User: An isoleucine on a strand of my target offers a binder both a greasy side chain and backbone to hydrogen-bond with. The target is large ribosomal subunit protein bL17 from Spirochaetota, possibly just one domain of it.

Target sequence: MNHKMGYNKLNRDAAHRKAMIRNQVSMLFRQEKIITTKAKALETRRQAERLITRAKVDSVHNRRIVSSRVCGEDVVAKLFTDIAPRFKERNGGYTRIIKLGNRANDAASLVVLELVGQKADEKKNERDKRKAQRKAKKQA

Starting minibinder, 76 residues: SLEARLIALAVRLQDLPADDPEEFERVADEMKAVFRQIKNPSPKFIEILRLFEKDGILGPLQQRLFDSFMREVEAQ

Modelled complex:
Amino acid sequence: MNHKMGYNKLNRDAAHRKAMIRNQVSMLFRQEKIITTKAKALETRRQAERLITRAKVDSVHNRRIVSSRVCGEDVVAKLFTDIAPRFKERNGGYTRIIKLGNRANDAASLVVLELVGQKADEKKNERDKRKAQRKAKKQA
Amino acid sequence: SLEARLIALAVRLQDLPADDPEEFERVADEMKAVFRQIKNPSPKFIEILRLFEKDGILGPLQQRLFDSFMREVEAQ
Repeated sequence: MNHKMGYNKLNRDAAHRKAMIRNQVSMLFRQEKIITTKAKALETRRQAERLITRAKVDSVHNRRIVSSRVCGEDVVAKLFTDIAPRFKERNGGYTRIIKLGNRANDAASLVVLELVGQKADEKKNERDKRKAQRKAKKQA
Repeated sequence: SLEARLIALAVRLQDLPADDPEEFERVADEMKAVFRQIKNPSPKFIEILRLFEKDGILGPLQQRLFDSFMREVEAQ
């Protein structure tokens, strides 16, 4: 019994990190944007993109698996009904990482991890449409 | 620099295990103390703090402590 009662700090720290990554994946799906360190963002991205790919097939089995890996029924519903359909025609690359700090501030290598296809992407698409329209007018 | 130190404290608050509330309070108090020494905080630094407030994925206690800190930031 003393052996079981004496689990070490590394096991507790690993459990806390796993729970933190699960929380970050859940928040990424809720808010579609999170701030964290680069190391955490890379792990959160890996887990989040695997779940997005799985959520493209909406089944009881896949909802059960996703439910075990994120926090909240609202996140599961959003992933299957809103997020995954946006990425139906994309194979991976559902997120991007934007560095916030420079090397002088690198005690914590901060990044933003976000889903692609947000407002900034919509503005870029609008500019591309305007450029194509101007080209068509010149050739006519 | 003081801004870099405060950002490192915010990351530490994000990373602390949930079972040490005294350390959460100590870190939050140090964040307040460091912020009081910063005379002209850069716009980028304030933007990072606001990102932590909205998107930092803090637990309930850490979020309350960070919100208390952010009220001081906004009161200046």

How do they meet?

Reply: Every structure and outcome here is computed, with no binder made or measured. That isoleucine is target Ile35. Binder Leu51 and Phe52 rest against it, while the binder's Gln14 side chain and Asp55 backbone hydrogen-bond to its backbone. Nearby, binder Ile7 meets target Leu110, and binder Asp15 pairs with target Lys40. All mutations are in the binder, and each design is built on and compared with the template, the best design so far.

User: What does p.Phe52Met/p.Asp55Phe/p.Phe66Tyr do?

Reply: Computed binding goes down sharply. In the template's third helix, Phe52 lies against target Ile35 and Leu110, and Asp55 against target Lys33 and Ile34. Binder Phe66, in helix 4, has no lasting target contact. The design cannot be placed reliably on the target, so its contacts are unknown, and no single mutation can be blamed.

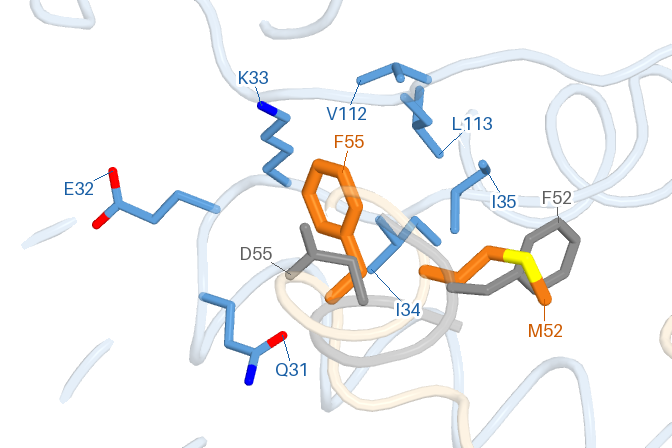
Mutations p.Phe52Met/p.Asp55Phe are overlaid on the template's pose, with old side chains gray, new ones orange and target residues, including Lys33, Ile34 and Ile35, blue. In every panel, a dashed line is a polar contact in that particular model; a bond that most other predictions lack is treated as absent in the text.

User: And p.Asp19Gln/p.Phe52Thr/p.Asp55Leu?

Reply: It ranks far lower. The binder's loop residue Asp19 loses the charge that pairs with target Arg12, position 52 trades its ring for a small polar group, and position 55 turns hydrophobic. Poorer cover of target Ile35 is a possible cause, but no dependable arrangement emerges to check.

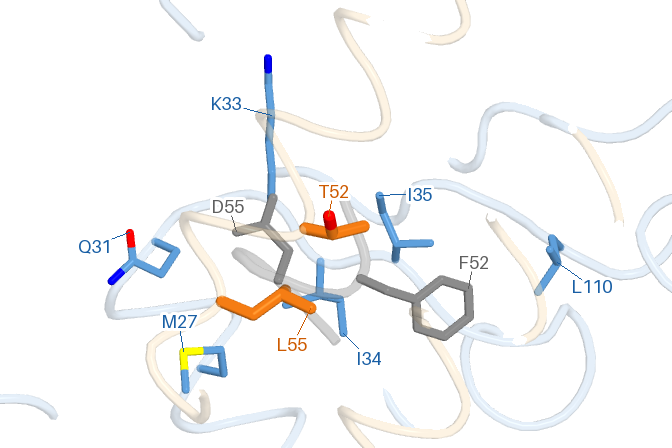
Mutations p.Phe52Thr/p.Asp55Leu appear with target Lys33, Ile34, Ile35 and Leu110.

User: How about p.Asp19Ile/p.Ile48Thr/p.Phe52His?

Reply: This is a much poorer predicted binder. Template Ile48, in helix 3, only grazes target Ile35, Leu100 and Leu110. Threonine and histidine make the face opposite that greasy patch more polar, which may be costly, and the acid facing target Arg12 goes too. The new placement is uncertain.

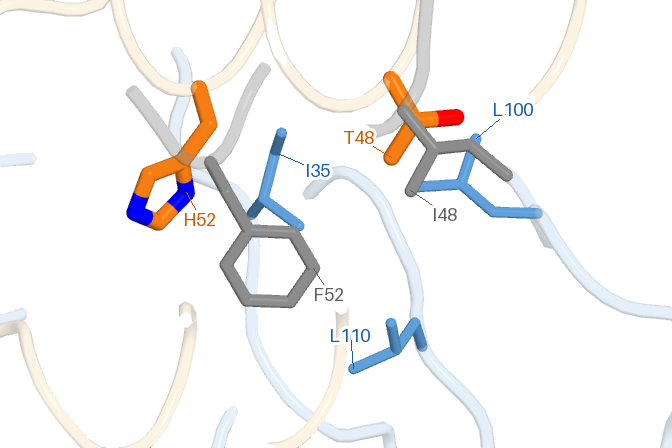
Mutations p.Ile48Thr/p.Phe52His appear with target Ile35, Leu100 and Leu110.

User: What happens with p.Asp15Leu/p.Phe52Trp/p.Ile57Arg?

Reply: The predicted effect is strongly negative. Leucine cannot keep Asp15's salt bridge to target Lys40, and tryptophan needs more room than Phe52. Arginine puts charge in the loop where Ile57 rests against target Asn23, Gln24, Met27 and Ile34. Without a trustworthy complex, these remain candidate causes.

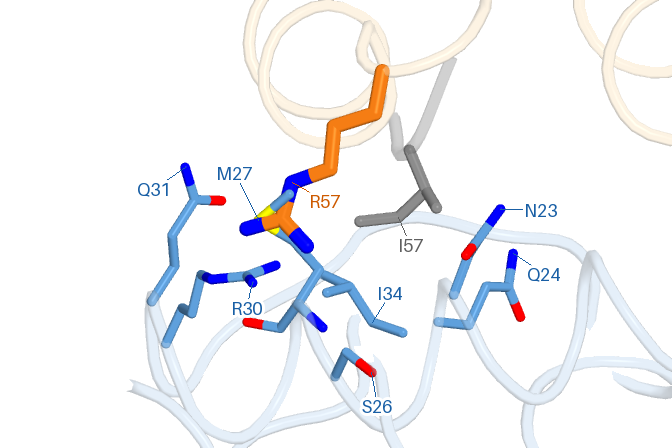
Mutation p.Ile57Arg is overlaid on the template's pose near target Asn23, Gln24, Met27 and Ile34.

User: What about p.Val11Tyr alone?

Reply: It is far inferior by the score. Val11, in binder helix 1, fits against target Thr37 and Ala108. A large ring may not suit that space, although the design's position is too uncertain to show a clash.

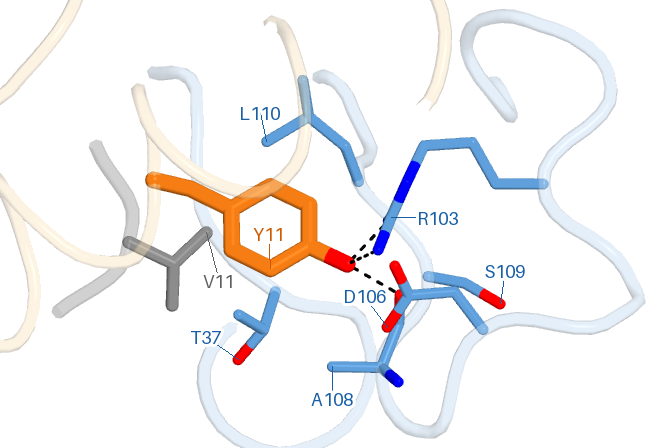
Mutation p.Val11Tyr is shown with target Thr37, Ala108 and Leu110.

User: And p.Gln14Tyr?

Reply: Computed binding drops steeply. From helix 1, the Gln14 amide hydrogen-bonds to the target's Ile35 backbone and to Lys40. Tyrosine probably cannot reproduce that compact pairing of donor and acceptor, and no convincing complex is predicted.

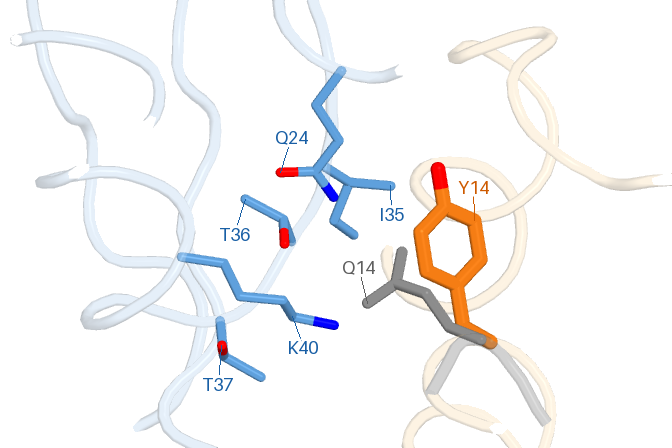
Mutation p.Gln14Tyr is overlaid on the template's pose beside target Ile35, Thr36 and Lys40.

User: How does p.Lys54Tyr fare?

Reply: It ranks much lower. Lys54, in helix 3, merely brushes target Gln31, and the tyrosine design has no reliable placement. The contacts do not explain so large a loss.

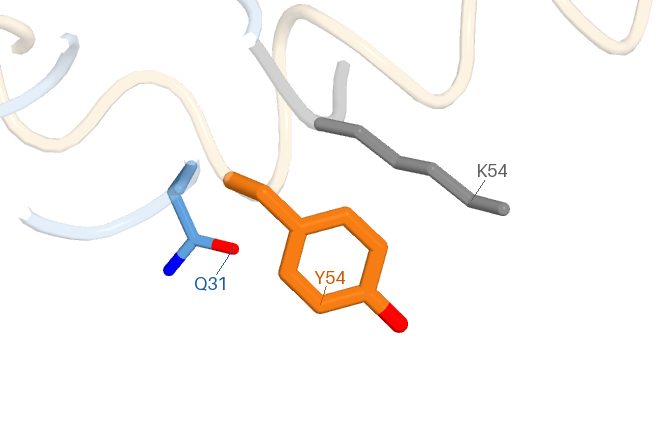
Mutation p.Lys54Tyr is shown beside target Gln31.

User: How does p.Asp55Tyr fare?

Reply: Computed binding goes up sharply, and this design becomes the template. Tyrosine keeps the aspartate's contacts with target Lys33 and Ile34 and the backbone hydrogen bond to Ile35, and it also reaches target Gln31. The broad ring plausibly covers this surface better than a short, charged side chain. The earlier phenylalanine and leucine here come with Phe52 replacements and other mutations, so their own effects are unknown.

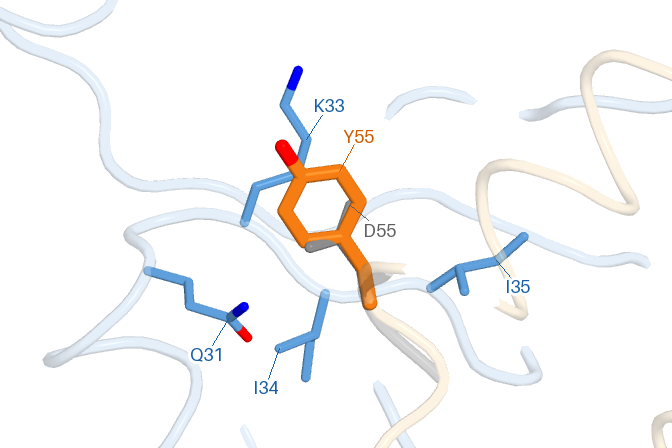
Mutation p.Asp55Tyr is shown with target Gln31, Lys33, Ile34 and Ile35.

User: What does p.Lys54Thr/p.Ile57Gly/p.Leu58Phe do on that template?

Reply: It gives a better predicted binder, and all three mutations carry forward. Thr54 hydrogen-bonds through its backbone to target Gln31, as Lys54 does once Tyr55 is present. Gly57 gives up the isoleucine's packing and just skims target Met27, while loop position 58 has no persistent target contact before or after. The contacts do not account for the gain. Glycine might ease the loop's turn, but no mutation is isolated.

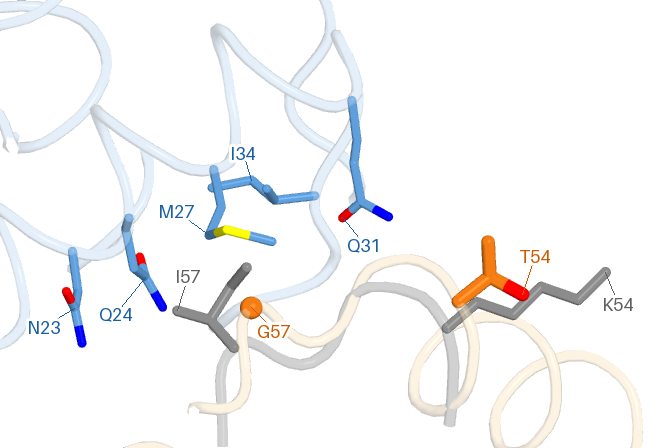
Mutations p.Lys54Thr/p.Ile57Gly appear with target Gln24, Met27, Gln31 and Ile34.

User: What about p.Leu51Val?

Reply: The predicted effect is negative. Leu51, in helix 3, spans target Ile35 and Leu100, whereas the shorter valine reaches only Ile35. Binder Lys44 also loses its hydrogen bond to the Leu100 backbone, suggesting that leucine's reach helps hold this edge of the interface together.

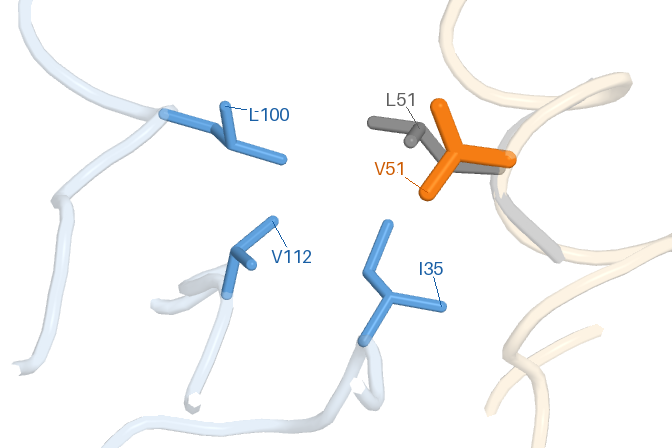
Mutation p.Leu51Val is shown with target Ile35, Leu100 and Val112.

User: And p.Ile48Tyr/p.Thr54Asn/p.Tyr55Asp?

Reply: That design ranks far lower, and the binder shifts on the target. Position 48 moves from target Leu110 to Ile35, Leu100 and Val112, and Asn54 scarcely meets target Gln31. Asp55 abandons the backbone bond to target Ile35 for one to Gln31, touching target Met27 and forming a salt bridge with Arg30.

Binder Val11 leaves target Thr37, and Gln14 exchanges target Ile35 and Lys40 for Gln24. New links, including binder Glu47 to target Lys33, apparently do not make up for leaving the original alignment along the strand.

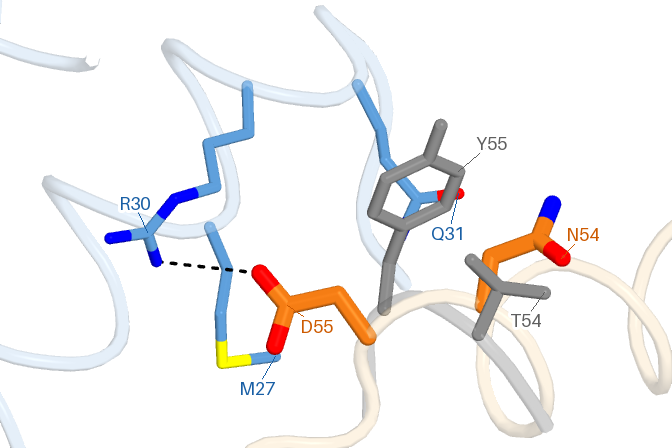
Mutations p.Thr54Asn/p.Tyr55Asp appear with target Met27, Arg30 and Gln31, the template overlaid on the new pose.

User: What does p.Glu53Gln change?

Reply: Computed binding is essentially unchanged, so the template keeps Glu53. Neither side chain at this helix 3 position stays in contact with the target, which probably explains why removing the charge matters little.

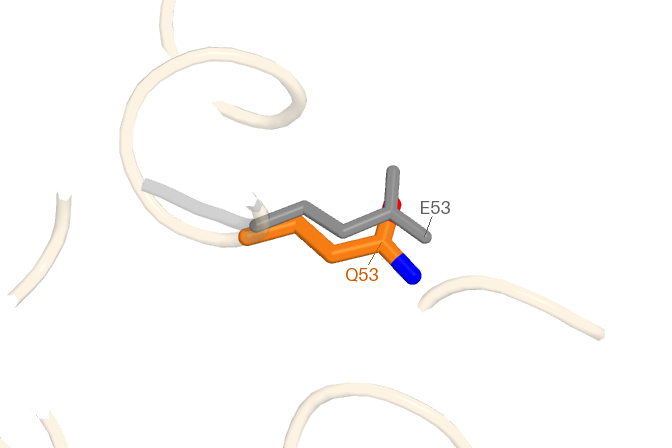
Mutation p.Glu53Gln is shown with no target residue near enough to draw.

User: How about p.Val11Gly?

Reply: The predicted effect is large and negative. Valine's contact with target Thr37 disappears, leaving glycine only a glancing approach to target Lys40. Removing the side chain likely leaves a gap, and glycine may also loosen the helix.

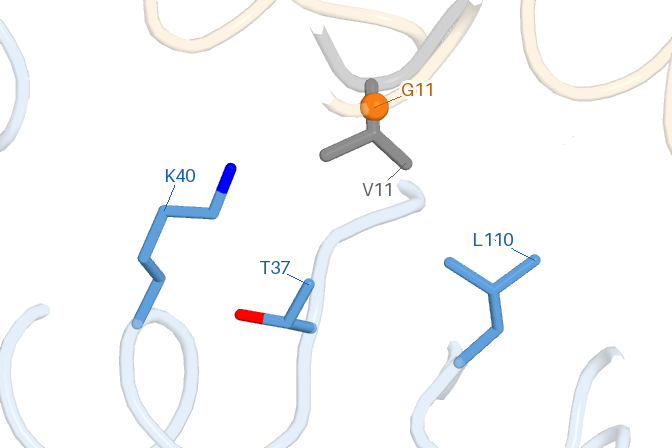
Mutation p.Val11Gly is shown with target Thr37, Lys40 and Leu110.

User: And p.Asp15Glu/p.Phe52Leu/p.Gly56Ala?

Reply: By the score, it is inferior. Glu15 keeps the salt bridge to target Lys40 and adds contact with Met20, while binder Gln14 gains a hydrogen bond to target Thr36. In the loop, Ala56 brushes target Ile35, as glycine does, and Gln24 too. Leu52, however, holds target Ile35 but loses Leu110. That loss may outweigh the additions, though the mutations cannot be separated.

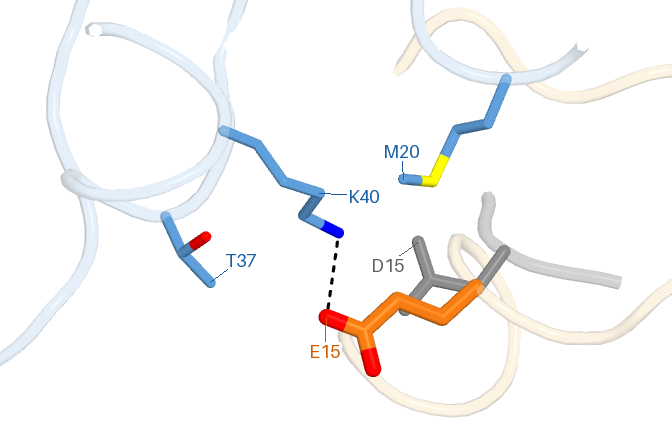
Mutation p.Asp15Glu is shown with target Met20, Thr37 and Lys40.

User: What happens with p.Tyr55Trp?

Reply: Computed binding goes down. Tryptophan retains tyrosine's contacts with target Gln31, Lys33 and Ile34 and the backbone bond to Ile35, but binder Thr54 loses its backbone hydrogen bond to Gln31. The larger ring may nudge the end of the helix out of position.

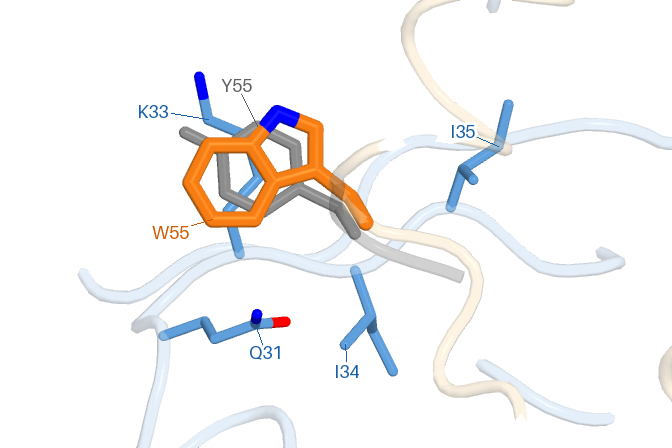
Mutation p.Tyr55Trp is shown with target Gln31, Lys33, Ile34 and Ile35.

User: And with p.Ile7Phe?

Reply: It ranks about level with the template, which keeps Ile7. Both residues lean from helix 1 onto target Ala107 and Leu110, and phenylalanine also reaches Asp106. There seems to be room for a ring, but the added contact brings no clear predicted benefit.

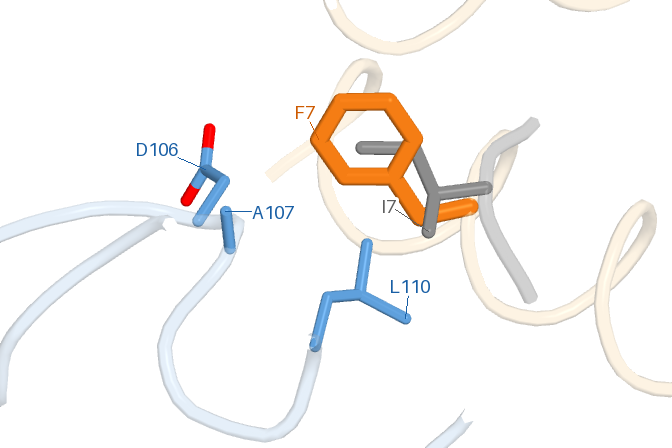
Mutation p.Ile7Phe is shown with target Asp106, Ala107 and Leu110.

User: What does p.Val11Tyr do on the current template?

Reply: It again makes a far poorer predicted binder. Tyrosine keeps target Thr37, adds Ala108 and Leu110, and hydrogen-bonds to the Leu110 backbone. Elsewhere, binder Asp19 gains a salt bridge to target Arg12, while Thr54 loses its bond to target Gln31. Accommodating the ring may strain the wider fit, though these contacts hardly explain the size of the drop.

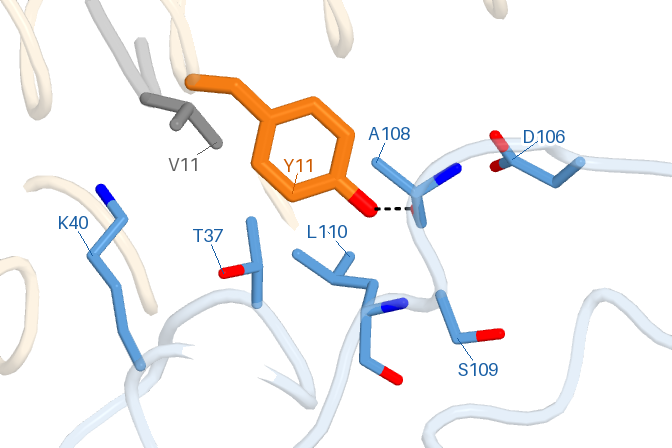
Mutation p.Val11Tyr appears with target Thr37, Ala108, Ser109 and Leu110.

User: How about p.Ala28Val/p.Phe52Met/p.Thr54Lys?

Reply: This design ranks lower. Position 28, in helix 2, does not engage the target either way, and Lys54 preserves the backbone bond to target Gln31. Met52 touches target Ile35 but, unlike phenylalanine, misses Leu110, making it a plausible but unproven cause.

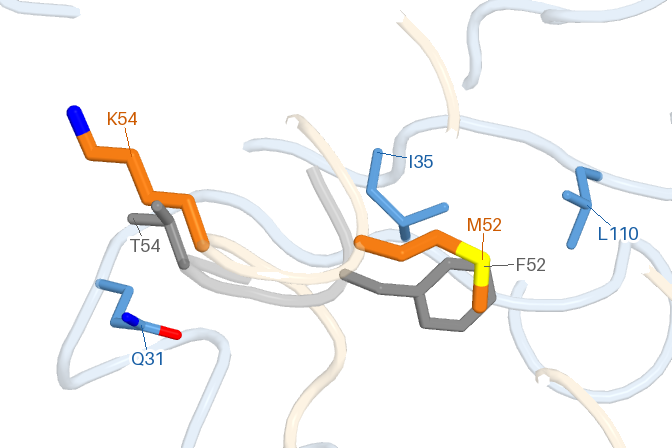
Mutations p.Phe52Met/p.Thr54Lys appear with target Gln31, Ile35 and Leu110.

User: And p.Glu25Arg/p.Lys44Arg/p.Phe52Met?

Reply: Its predicted effect is negative. Position 25, in helix 2, has no regular target partner with either charge. Arg44, in helix 3, keeps lysine's hydrogen bond to the target Leu100 backbone and adds packing there, and binder Tyr55 gains packing against target Ile35. Yet Met52 again misses target Leu110. That recurring loss suggests the phenylalanine ring matters, although it is never mutated alone.

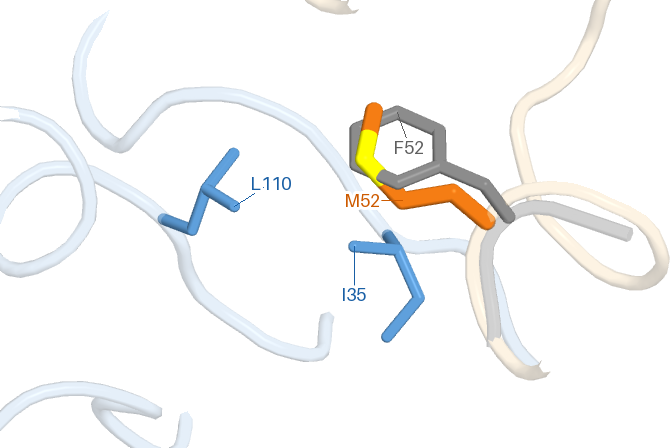
Mutation p.Phe52Met is shown with target Ile35 and Leu110.

User: Which design is best overall?

Reply: The template carrying p.Lys54Thr/p.Asp55Tyr/p.Ile57Gly/p.Leu58Phe. It ranks far higher than the starting design, and its interface is predicted with confidence.

Final sequence: SLEARLIALAVRLQDLPADDPEEFERVADEMKAVFRQIKNPSPKFIEILRLFETYGGFGPLQQRLFDSFMREVEAQ

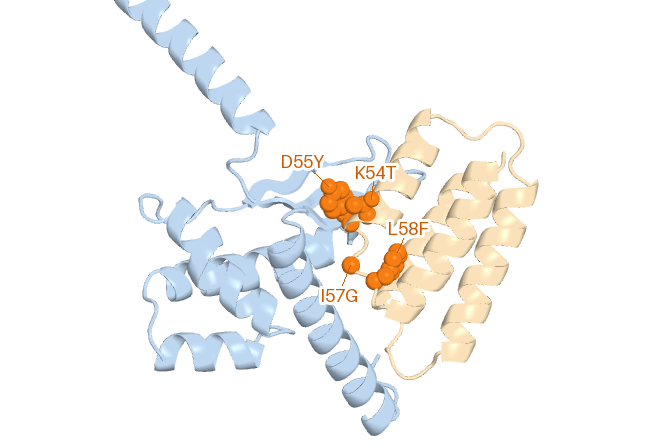
The whole final complex shows the target in pale blue and the binder in pale orange, with side chains that differ from the start as orange spheres.

User: So what does this target want from a binder?

Reply: The predictions favor hydrogen bonds to the backbone of target Ile35, surrounded by well-fitted hydrophobic side chains. Binder Gln14 and the backbone of position 55 supply those bonds. At 55, tyrosine outranks both aspartate and tryptophan. Leucine at 51 spans target Ile35 and Leu100, and phenylalanine at 52, on less direct evidence, suits the stretch from Ile35 to Leu110. At 11, compact valine against target Thr37 ranks far above glycine or tyrosine.

Around this core, binder Asp15 pairs with target Lys40, Lys44 bonds to target Leu100, and Ile7 and Ile48 cover target Leu110. Binder Thr54, Gly57 and Phe58 are favored as a group, while phenylalanine at 7 and glutamine at 53 are tolerated.

The predictions argue against tyrosine at 11, 14 or 54, against shortening Leu51, and against combinations that replace Phe52 or pull the binder off the strand. They favor preserving that fit over simply adding contacts.